# Shaping an antibody around a nucleotidyltransferase helix

A phenylalanine sat near the start of a target helix, right beside a leucine, offering a greasy patch to both chains of an antibody. The target was a nucleotidyltransferase family protein from Ignavibacteria, possibly just one domain of it, and the binder was an antibody Fv.

Target sequence: MDKTEIQYLLKKNMHKLESMFGVTNIGLFGSYARDENNEQSDIDIVVEVMGADLFLMASLKNYLENIFQKKVDIVRLRKNMNNLLKKRIEQNALYVR

Starting Fv: VH: QVQLVQSGAEVKKPGSSVKVSCKASGGSISDYAISWVRQAPGQGLEWMGWISLYYDRKNYAQKFQGRVIITADESSNTAYMELNSLKSEDTAVYYCAKINDGYDGDRVSDNNLAFDIWGQGTMVTVSS VL: DIVLTQTPLSLPVSLGDQASISCRSSQSLQDFLGNIYLHWYLQKPGQSPKLLIYKVSNRASGVPDRFSGSGSGTDFTLKISRVEAEDLGVYFCSQVSSSGSYTFGAGTKLELK

Modelled complex:
């Protein structure tokens, strides 16, 4: 599984992501976005979500893991996030719309 | 390592209020969801509610709705639980606990929603 | 509210015994993706509860492999293959619903005969 396939799967599922989880923007970042992934790499996903809460975010993570059949780490974009992570996302994220 | 340290024991009269504090160390309270759970002497655990500053959300158990106020203060890195209109039945040890929402600052991973870190407990005695 | 019923309420054992504790929910705990947020805690005398098993069958960090969890739907079980003295205390099951509301079972006291 490479970044092109991940982006395809995100696009294919966008309607469900929007309707079931309130996703308004979603992208791939991290090692998969840089083509530096290995078999142990987690898929790093950045999201913007309307109405986020702890259960909704847990459900979203589980949904994406079911789609990719790999472990997924989710970063929710927010004002008070770590600056190094924010820069990494800004430099490397591949958004799907 | 995240640690939760609670305020000391309190003795209260019926009809009064109590406010228990839960100070976090080893991380920022703004990144946690903090739950409150009580245990009457010799009894089981009873969930009261939680607050998440990260999601700007609160949730209260129906039994305590209208009597409990859960807050948090980012500047002191402390969560609070206030219980009003105390009755003798409110005599219990009150715990704060961190919900494992998978968040470790900026990432959500391994979010099982269990209470993975607990405070030491605060005994509140309500006696007439 | 989802009610969790634990049986037995008291479980006397000898060291080295196998122990089994049941937690039954008033409705299915499975969400639309098949996830079950059913957890087990151990509270030793004079201590705060500690997470033992999360999501039915996953051991928390540092929990020995003699502890195992299983179940689905409404019926869940915690097993201890060989009880040790450090395992004595009260075991609680817990769940969280999609509304974000938590409930606990009444507890099972594991104690020496």
């Amino acid at each position: 599984m490479d970044k092109t396939e991940i982006q395809y799967l995100l696009k294919k599922n966008m309607h469900k992501l929007e309707s079931m989880f309130g996703v308004t923007n979603i992208g791939l970042f991290g090692s998969y976005a840089r083509d530096e992934n290995n078999e142990q790499s987690d898929i790093d996903i950045v999201v913007e979500v309307m109405g986020a809460d702890l259960f909704l975010m847990a459900s979203l993570k589980n949904y994406l893991e079911n789609i990719f059949q790999k472990k997924v780490d989710i970063v929710r974009l927010r004002k008070n996030m770590n600056n190094l992570l924010k820069k990494r996302i800004e430099q490397n994220a591949l958004y799907v719309r | 390592q995240v640690q939760l340290v609670q305020s000391g024991a309190e003795v209260k009269k019926p009809g009064s209020s109590v406010k228990v504090s839960c100070k976090a160390s080893g991380g920022s309270i703004s990144d946690y969801a903090i739950s409150w759970v009580r245990q009457a002497p010799g009894q089981g655990l009873e969930w009261m509610g939680w607050i998440s500053l990260y999601y700007d959300r609160k949730n209260y158990a129906q039994k305590f709705q209208g009597r409990v106020i859960i807050t948090a203060d980012e500047s002191s890195n402390t969560a609070y639980m206030e219980l009003n209109s105390l009755k003798s039945e409110d005599t219990a040890v009150y715990y704060c606990a961190k919900i494992n929402d998978g968040y470790d600052g900026d990432r959500v991973s391994d979010n099982n929603l269990a209470f993975d870190i607990w405070g030491q407990g605060t005994m509140v005695t309500v006696s007439s | 509210d989802i009610v969790l019923t634990q049986t037995p309420l008291s479980l006397p054992v000898s060291l080295g015994d196998q122990a089994s504790i049941s937690c039954r929910s008033s409705q299915s705990l499975q969400d639309f993706l098949g996830n079950i947020y059913l957890h087990w805690y151990l509270q030793k005398p004079g201590q705060s509860p500690k997470l033992l098993i999360y999501k039915v069958s996953n051991r928390a960090s540092g929990v020995p492999d003699r502890f195992s969890g299983s179940g689905s739907g409404t019926d869940f079980t915690l097993k201890i293959s060989r009880v040790e003295a450090e395992d004595l205390g009260v075991y609680f099951c817990s769940q969280v619903s999609s509304s974000g509301s938590y409930t606990f079972g009444a507890g099972t006291k594991l104690e020496l005969k």

All structures and binding changes here came from computer prediction, not experiments. Numbering runs sequentially along each chain. Binder residues are marked VH or VL, and unmarked residues belong to the target.

That phenylalanine was F55, and its neighbor was L54. Around them lay more of the helix, a strand containing I74 and R76, and a loop bearing R78. Each mutant was built on and compared with the reference, the best design up to that point.

## VH N111→K

VH N111→K was predicted to diminish binding sharply. The asparagine, in CDR-H3, had rested against A58, and with lysine the model could not place the antibody reliably. A long, charged side chain may have been hard to fit so close to the helix, especially near K61.

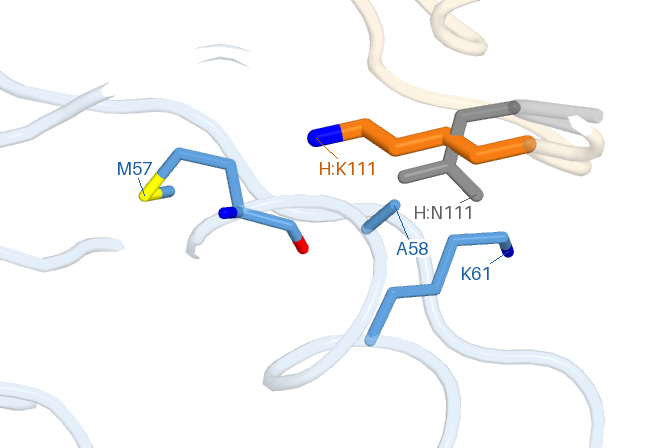
VH N111→K beside M57, A58 and K61, with the old side chain gray, the new one orange and target residues blue. The close-ups each come from a single predicted structure, whose polar contacts are dashed; the text goes by what most predictions agree on, which may be fewer bonds.

## VH D106→P and VL Y102→L

This pair scored below the reference. VH D106 had formed a salt bridge with R78, hydrogen-bonded to the N82 backbone and touched M81 and L85, while VL Y102 had no consistent contact. The mutant's pose was uncertain. Proline removes the charge and restricts the backbone, making it the likelier culprit, though the substitutions were not separated.

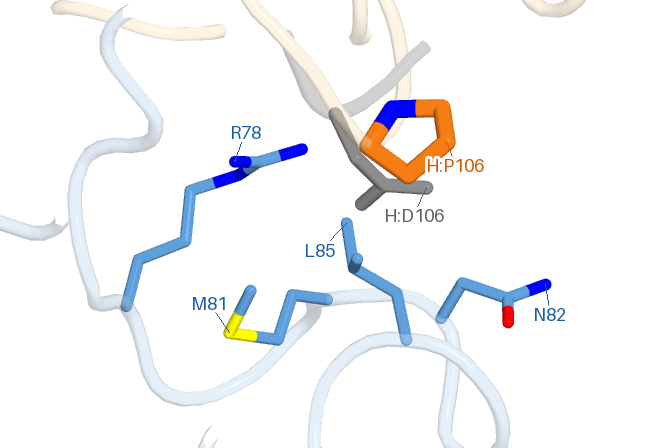
VH D106→P with target residues R78, M81, N82 and L85.

## VH Y55→G and VL N35→S

Together, VH Y55→G and VL N35→S were expected to reduce affinity. The CDR-H2 tyrosine had lain across A52, D53, L54 and M57, and the CDR-L1 asparagine had met N62. No dependable complex emerged. Glycine removes the whole aromatic surface, a plausible cost, but the serine may have contributed too.

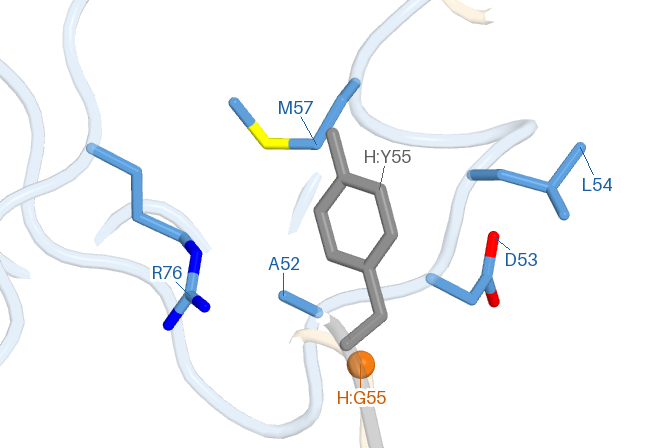
VH Y55→G with target residues A52, D53, L54, M57 and R76.

## VH R107→E

The charge reversal VH R107→E came out behind in the prediction. Arginine had paired with D44 and leaned on V75, whereas glutamate left the docking unresolved. With D73 also nearby, the new acid probably faced repulsion where there had been attraction.

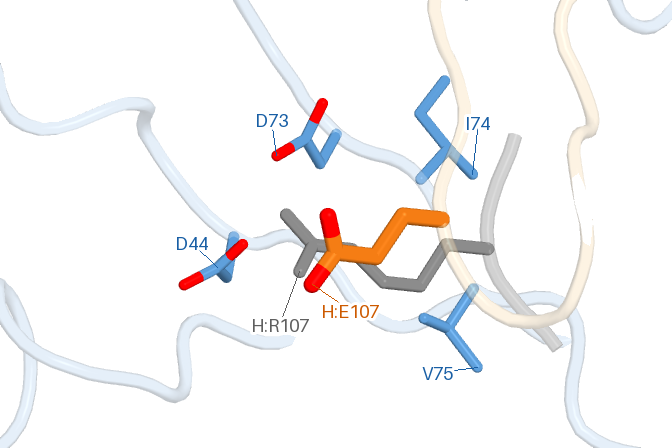
VH R107→E with target residues D44, D73, I74 and V75.

## VH Y54→F

VH Y54→F left predicted binding essentially unchanged and was not kept. Tyrosine had lain against R76 and R78. Phenylalanine still met R78, and its backbone hydrogen-bonded to R76, so the tyrosine hydroxyl appeared dispensable.

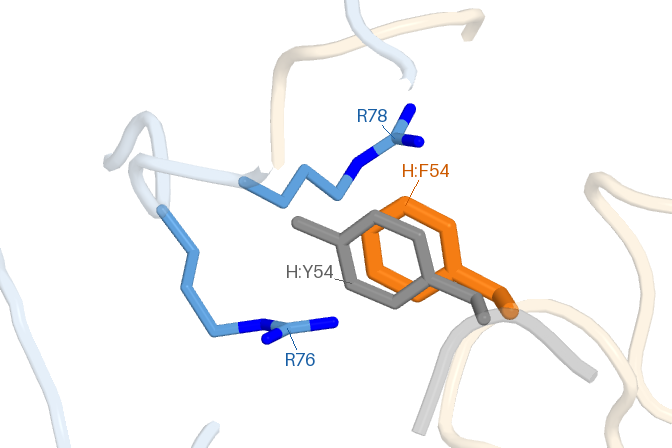
VH Y54→F with target residues R76 and R78.

## VH Y55→S and VH R57→S

These serines were predicted to diminish binding. Alongside the tyrosine's packing, VH R57 had hydrogen-bonded to the backbone of G51 and A52 and touched D53. The mutant could not be positioned with confidence. Serine was probably too short for either job, though the cost of each substitution remained unknown.

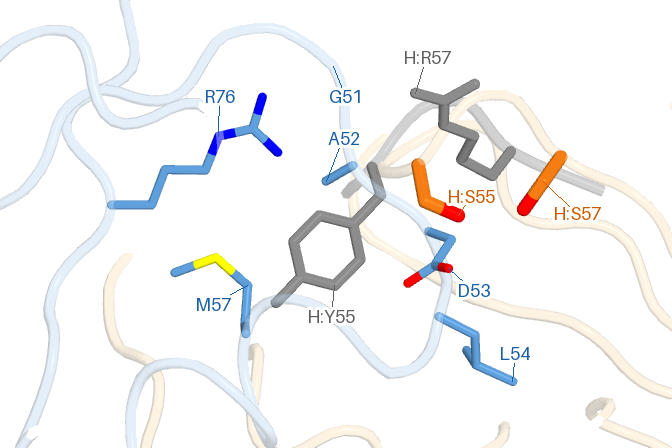
VH Y55→S and VH R57→S with target residues G51, A52, D53, L54, M57 and R76.

## VL F32→R and VL Y37→R

The double arginine mutant scored below the reference. VL F32 had nestled against M20 and F21, while VL Y37 had touched F55 and hydrogen-bonded to N62. No trustworthy pose remained to inspect, but charged groups are generally poor replacements for rings on such hydrophobic surfaces.

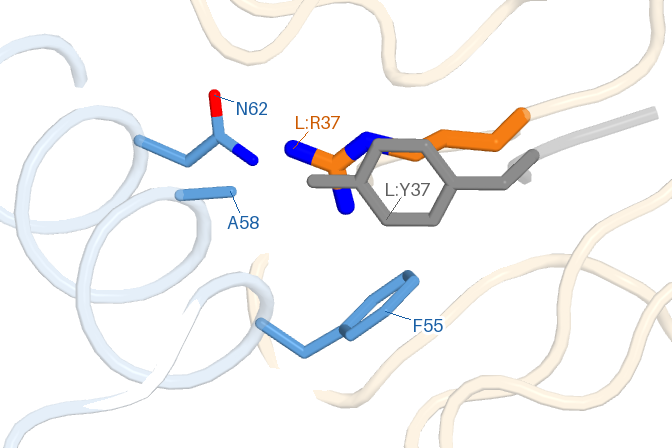
VL Y37→R with target residues F55, A58 and N62.

## VL G100→S

VL G100→S was expected to enhance affinity, and this mutant became the reference. The CDR-L3 glycine had made no lasting contact. Serine hydrogen-bonded to D53 and the F55 backbone, suggesting that a small hydroxyl suited the polar groups at the start of the helix.

Elsewhere, VL F32 reached Y63 and VL Y37 reached A58, while VH D106 let go of R78, M81 and the N82 backbone.

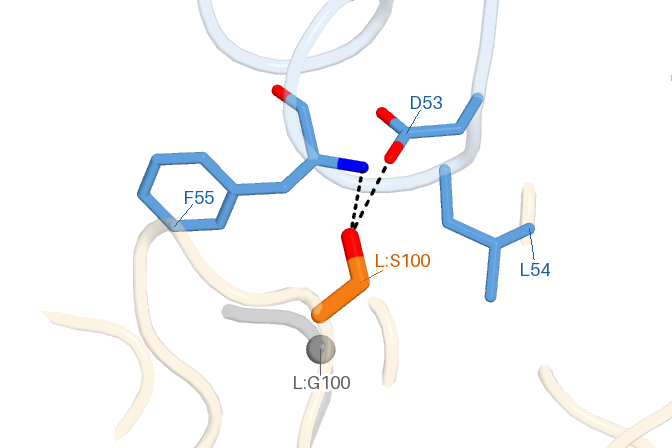
VL G100→S with target residues D53, L54 and F55.

## VH Y55→E and VL N35→L

This combination came out far behind in the prediction. Glutamate gained a salt bridge to R76 but gave up the tyrosine's packing on A52, D53, L54 and M57. Leucine touched N62, as asparagine had. VH V108 also lost its backbone hydrogen bond with I74. The new ion pair apparently could not offset these losses, although neither substitution was tested alone.

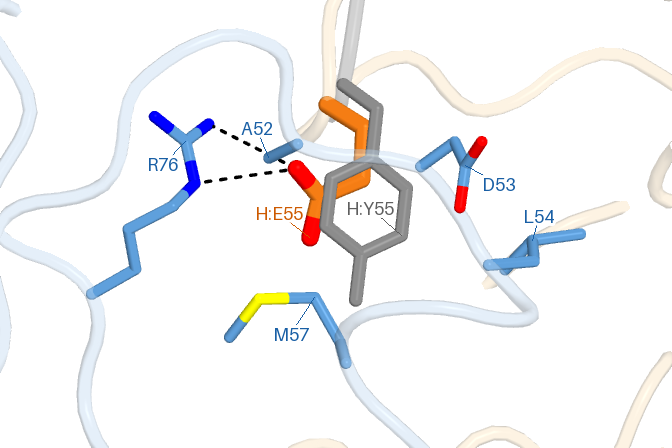
VH Y55→E with target residues A52, D53, L54, M57 and R76.

## VH D106→G on the VL S100 background

VH D106→G scored about level with the reference and was set aside. In this background the aspartate touched only L85, and glycine merely grazed I74, V75 and L85. With the R78 salt bridge already absent, there seemed little to lose.

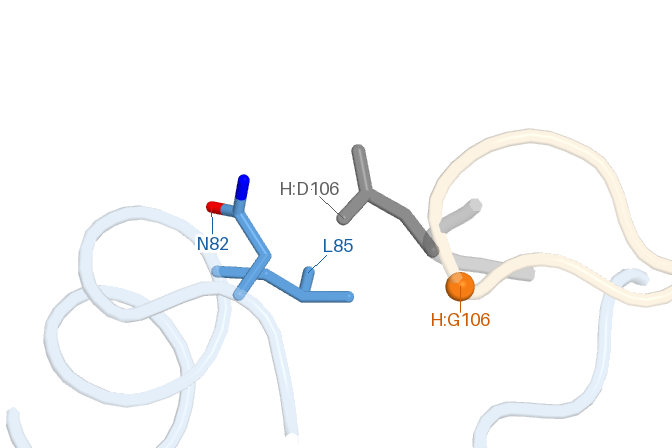
VH D106→G with target residues N82 and L85.

## VH Y55→P

On its own, VH Y55→P was predicted to diminish binding greatly. The ring's contacts, from A52 through M57 and across to R76, gave way to an uncertain pose. Proline may also have distorted CDR-H2, but glycine, serine and glutamate had all appeared in losing mutants too, consistent with a need for the broad aromatic face.

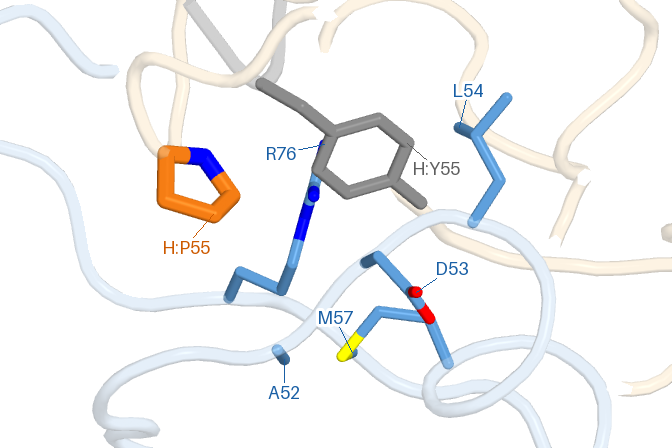
VH Y55→P with target residues A52, D53, L54, M57 and R76.

## VH V108→L and VL L33→A

The mutant carrying VH V108→L and VL L33→A scored above the reference and replaced it. VH L108 preserved valine's backbone-to-backbone hydrogen bond with I74 and added packing against M57, K61 and I74. VL A33 retained the contact with Y63 but lost N62.

VH D106 also recovered its hold on R78, M81 and the N82 backbone, while VL F32 left Y63. Better filling of the space between helix and strand was an appealing explanation, but the credit belonged to the pair.

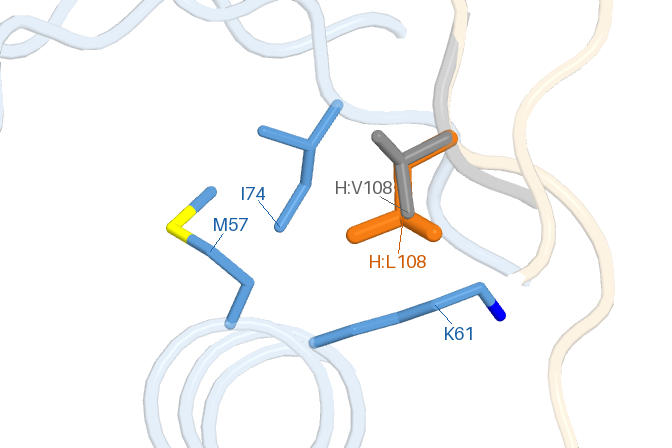
VH V108→L with target residues M57, K61 and I74.

## VH D106→G on the VH L108 and VL A33 background

This time, VH D106→G was expected to reduce affinity. The aspartate had been engaging R78, M81, L85 and the N82 backbone, whereas glycine only brushed V75. The same substitution had been neutral earlier, suggesting that the aspartate's value depended on whether the pose let it reach its partners.

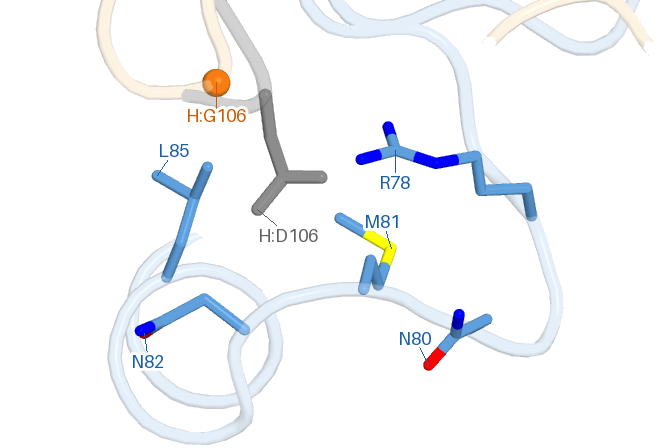
VH D106→G with target residues R78, N80, M81, N82 and L85.

## VL S98→P

VL S98→P made no appreciable difference to predicted binding, so the reference stood. Both serine and proline sat against F55, and VL V96 joined them in the mutant. This contact seemed not to need a hydroxyl.

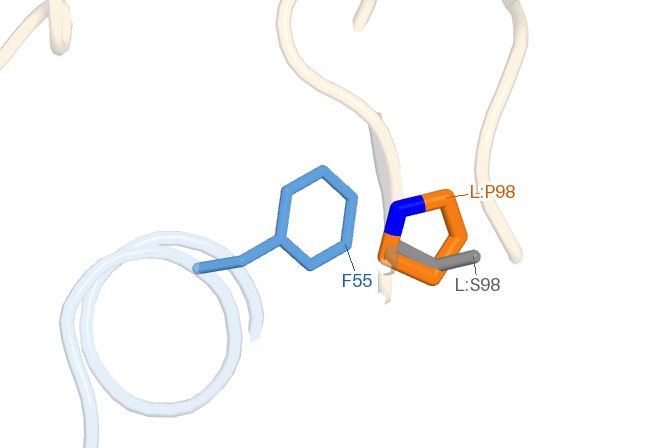
VL S98→P with target residue F55.

## VH D56→E and VL N35→V

VH D56→E with VL N35→V was predicted to boost binding, and both were carried forward. Neither acid at VH 56 contacted the target consistently, and valine met N62 just as asparagine had. The new contacts arose nearby: VL D31 with S59, VL A33 with N66 and VL S97 with F55. The light-chain loops may have settled more snugly, but the contacts did not reveal which substitution was responsible.

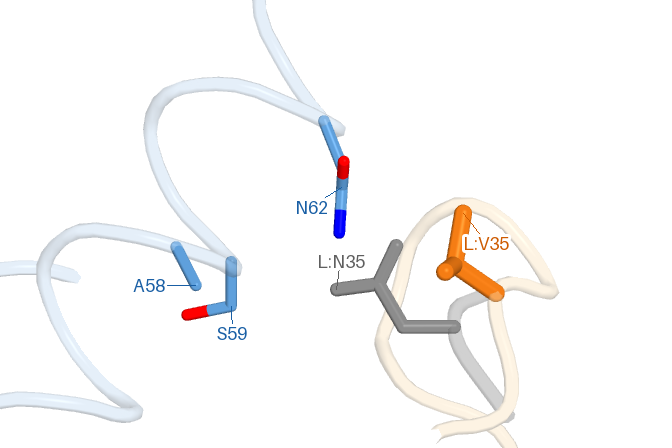
VL N35→V with target residues A58, S59 and N62.

## VH L108→R

VH L108→R came out behind in the prediction. Leucine had fitted among M57, K61 and I74 while bonding to the I74 backbone. Arginine lost all of this and only skimmed D73, and the VH D106 salt bridge to R78 disappeared. A long cation was probably ill suited to a largely nonpolar niche bordered by lysine.

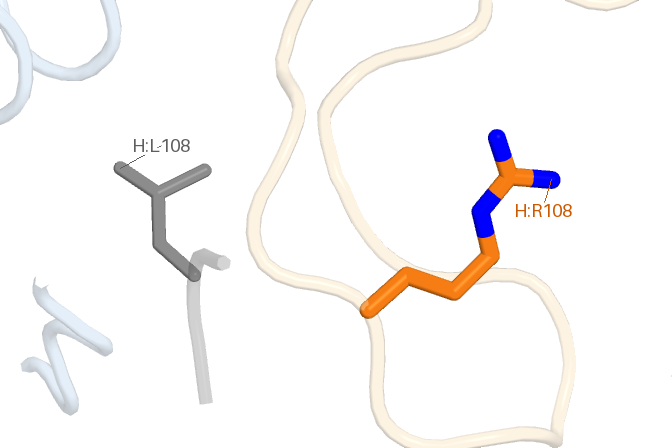
VH L108→R, with the old binder laid onto the new pose and no target residue close enough to be drawn.

## What this target wanted

The best design carried VH D56→E, VH V108→L, VL L33→A, VL N35→V and VL G100→S. It scored far above the starting Fv, with a confidently predicted interface.

Final Fv: VH: QVQLVQSGAEVKKPGSSVKVSCKASGGSISDYAISWVRQAPGQGLEWMGWISLYYERKNYAQKFQGRVIITADESSNTAYMELNSLKSEDTAVYYCAKINDGYDGDRLSDNNLAFDIWGQGTMVTVSS VL: DIVLTQTPLSLPVSLGDQASISCRSSQSLQDFAGVIYLHWYLQKPGQSPKLLIYKVSNRASGVPDRFSGSGSGTDFTLKISRVEAEDLGVYFCSQVSSSSSYTFGAGTKLELK

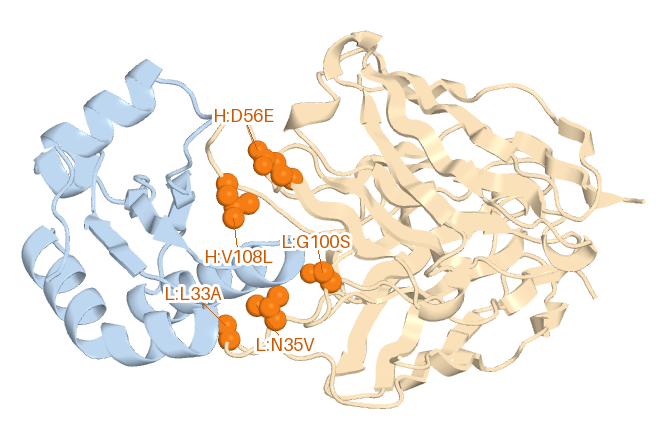
The whole final complex, with the target pale blue, the binder pale orange and side chains that differ from the start as orange spheres.

The predictions favored hydrophobic cover around L54 and F55, supplied by VH Y55, VH W50, VH L113 and VL Y37, with VL F32 against M20 and F21. They also favored an aliphatic residue at VH 108 that preserved the backbone bond to I74. Leucine there, and compact side chains at VL 33 and VL 35, were supported only as parts of paired substitutions.

Around that core, the preferred polar groups matched their partners: serine at VL 100 for D53 and the F55 backbone, arginine at VH 107 for D44 and D73, and aspartate at VH 106 when it could reach R78. Phenylalanine at VH 54 and proline at VL 98 were tolerated without predicted gain.

The predictions argued against removing the VH Y55 ring, reversing the charge at VH 107, placing long cations at VH 108 or VH 111, and replacing VL F32 and VL Y37 together with arginine.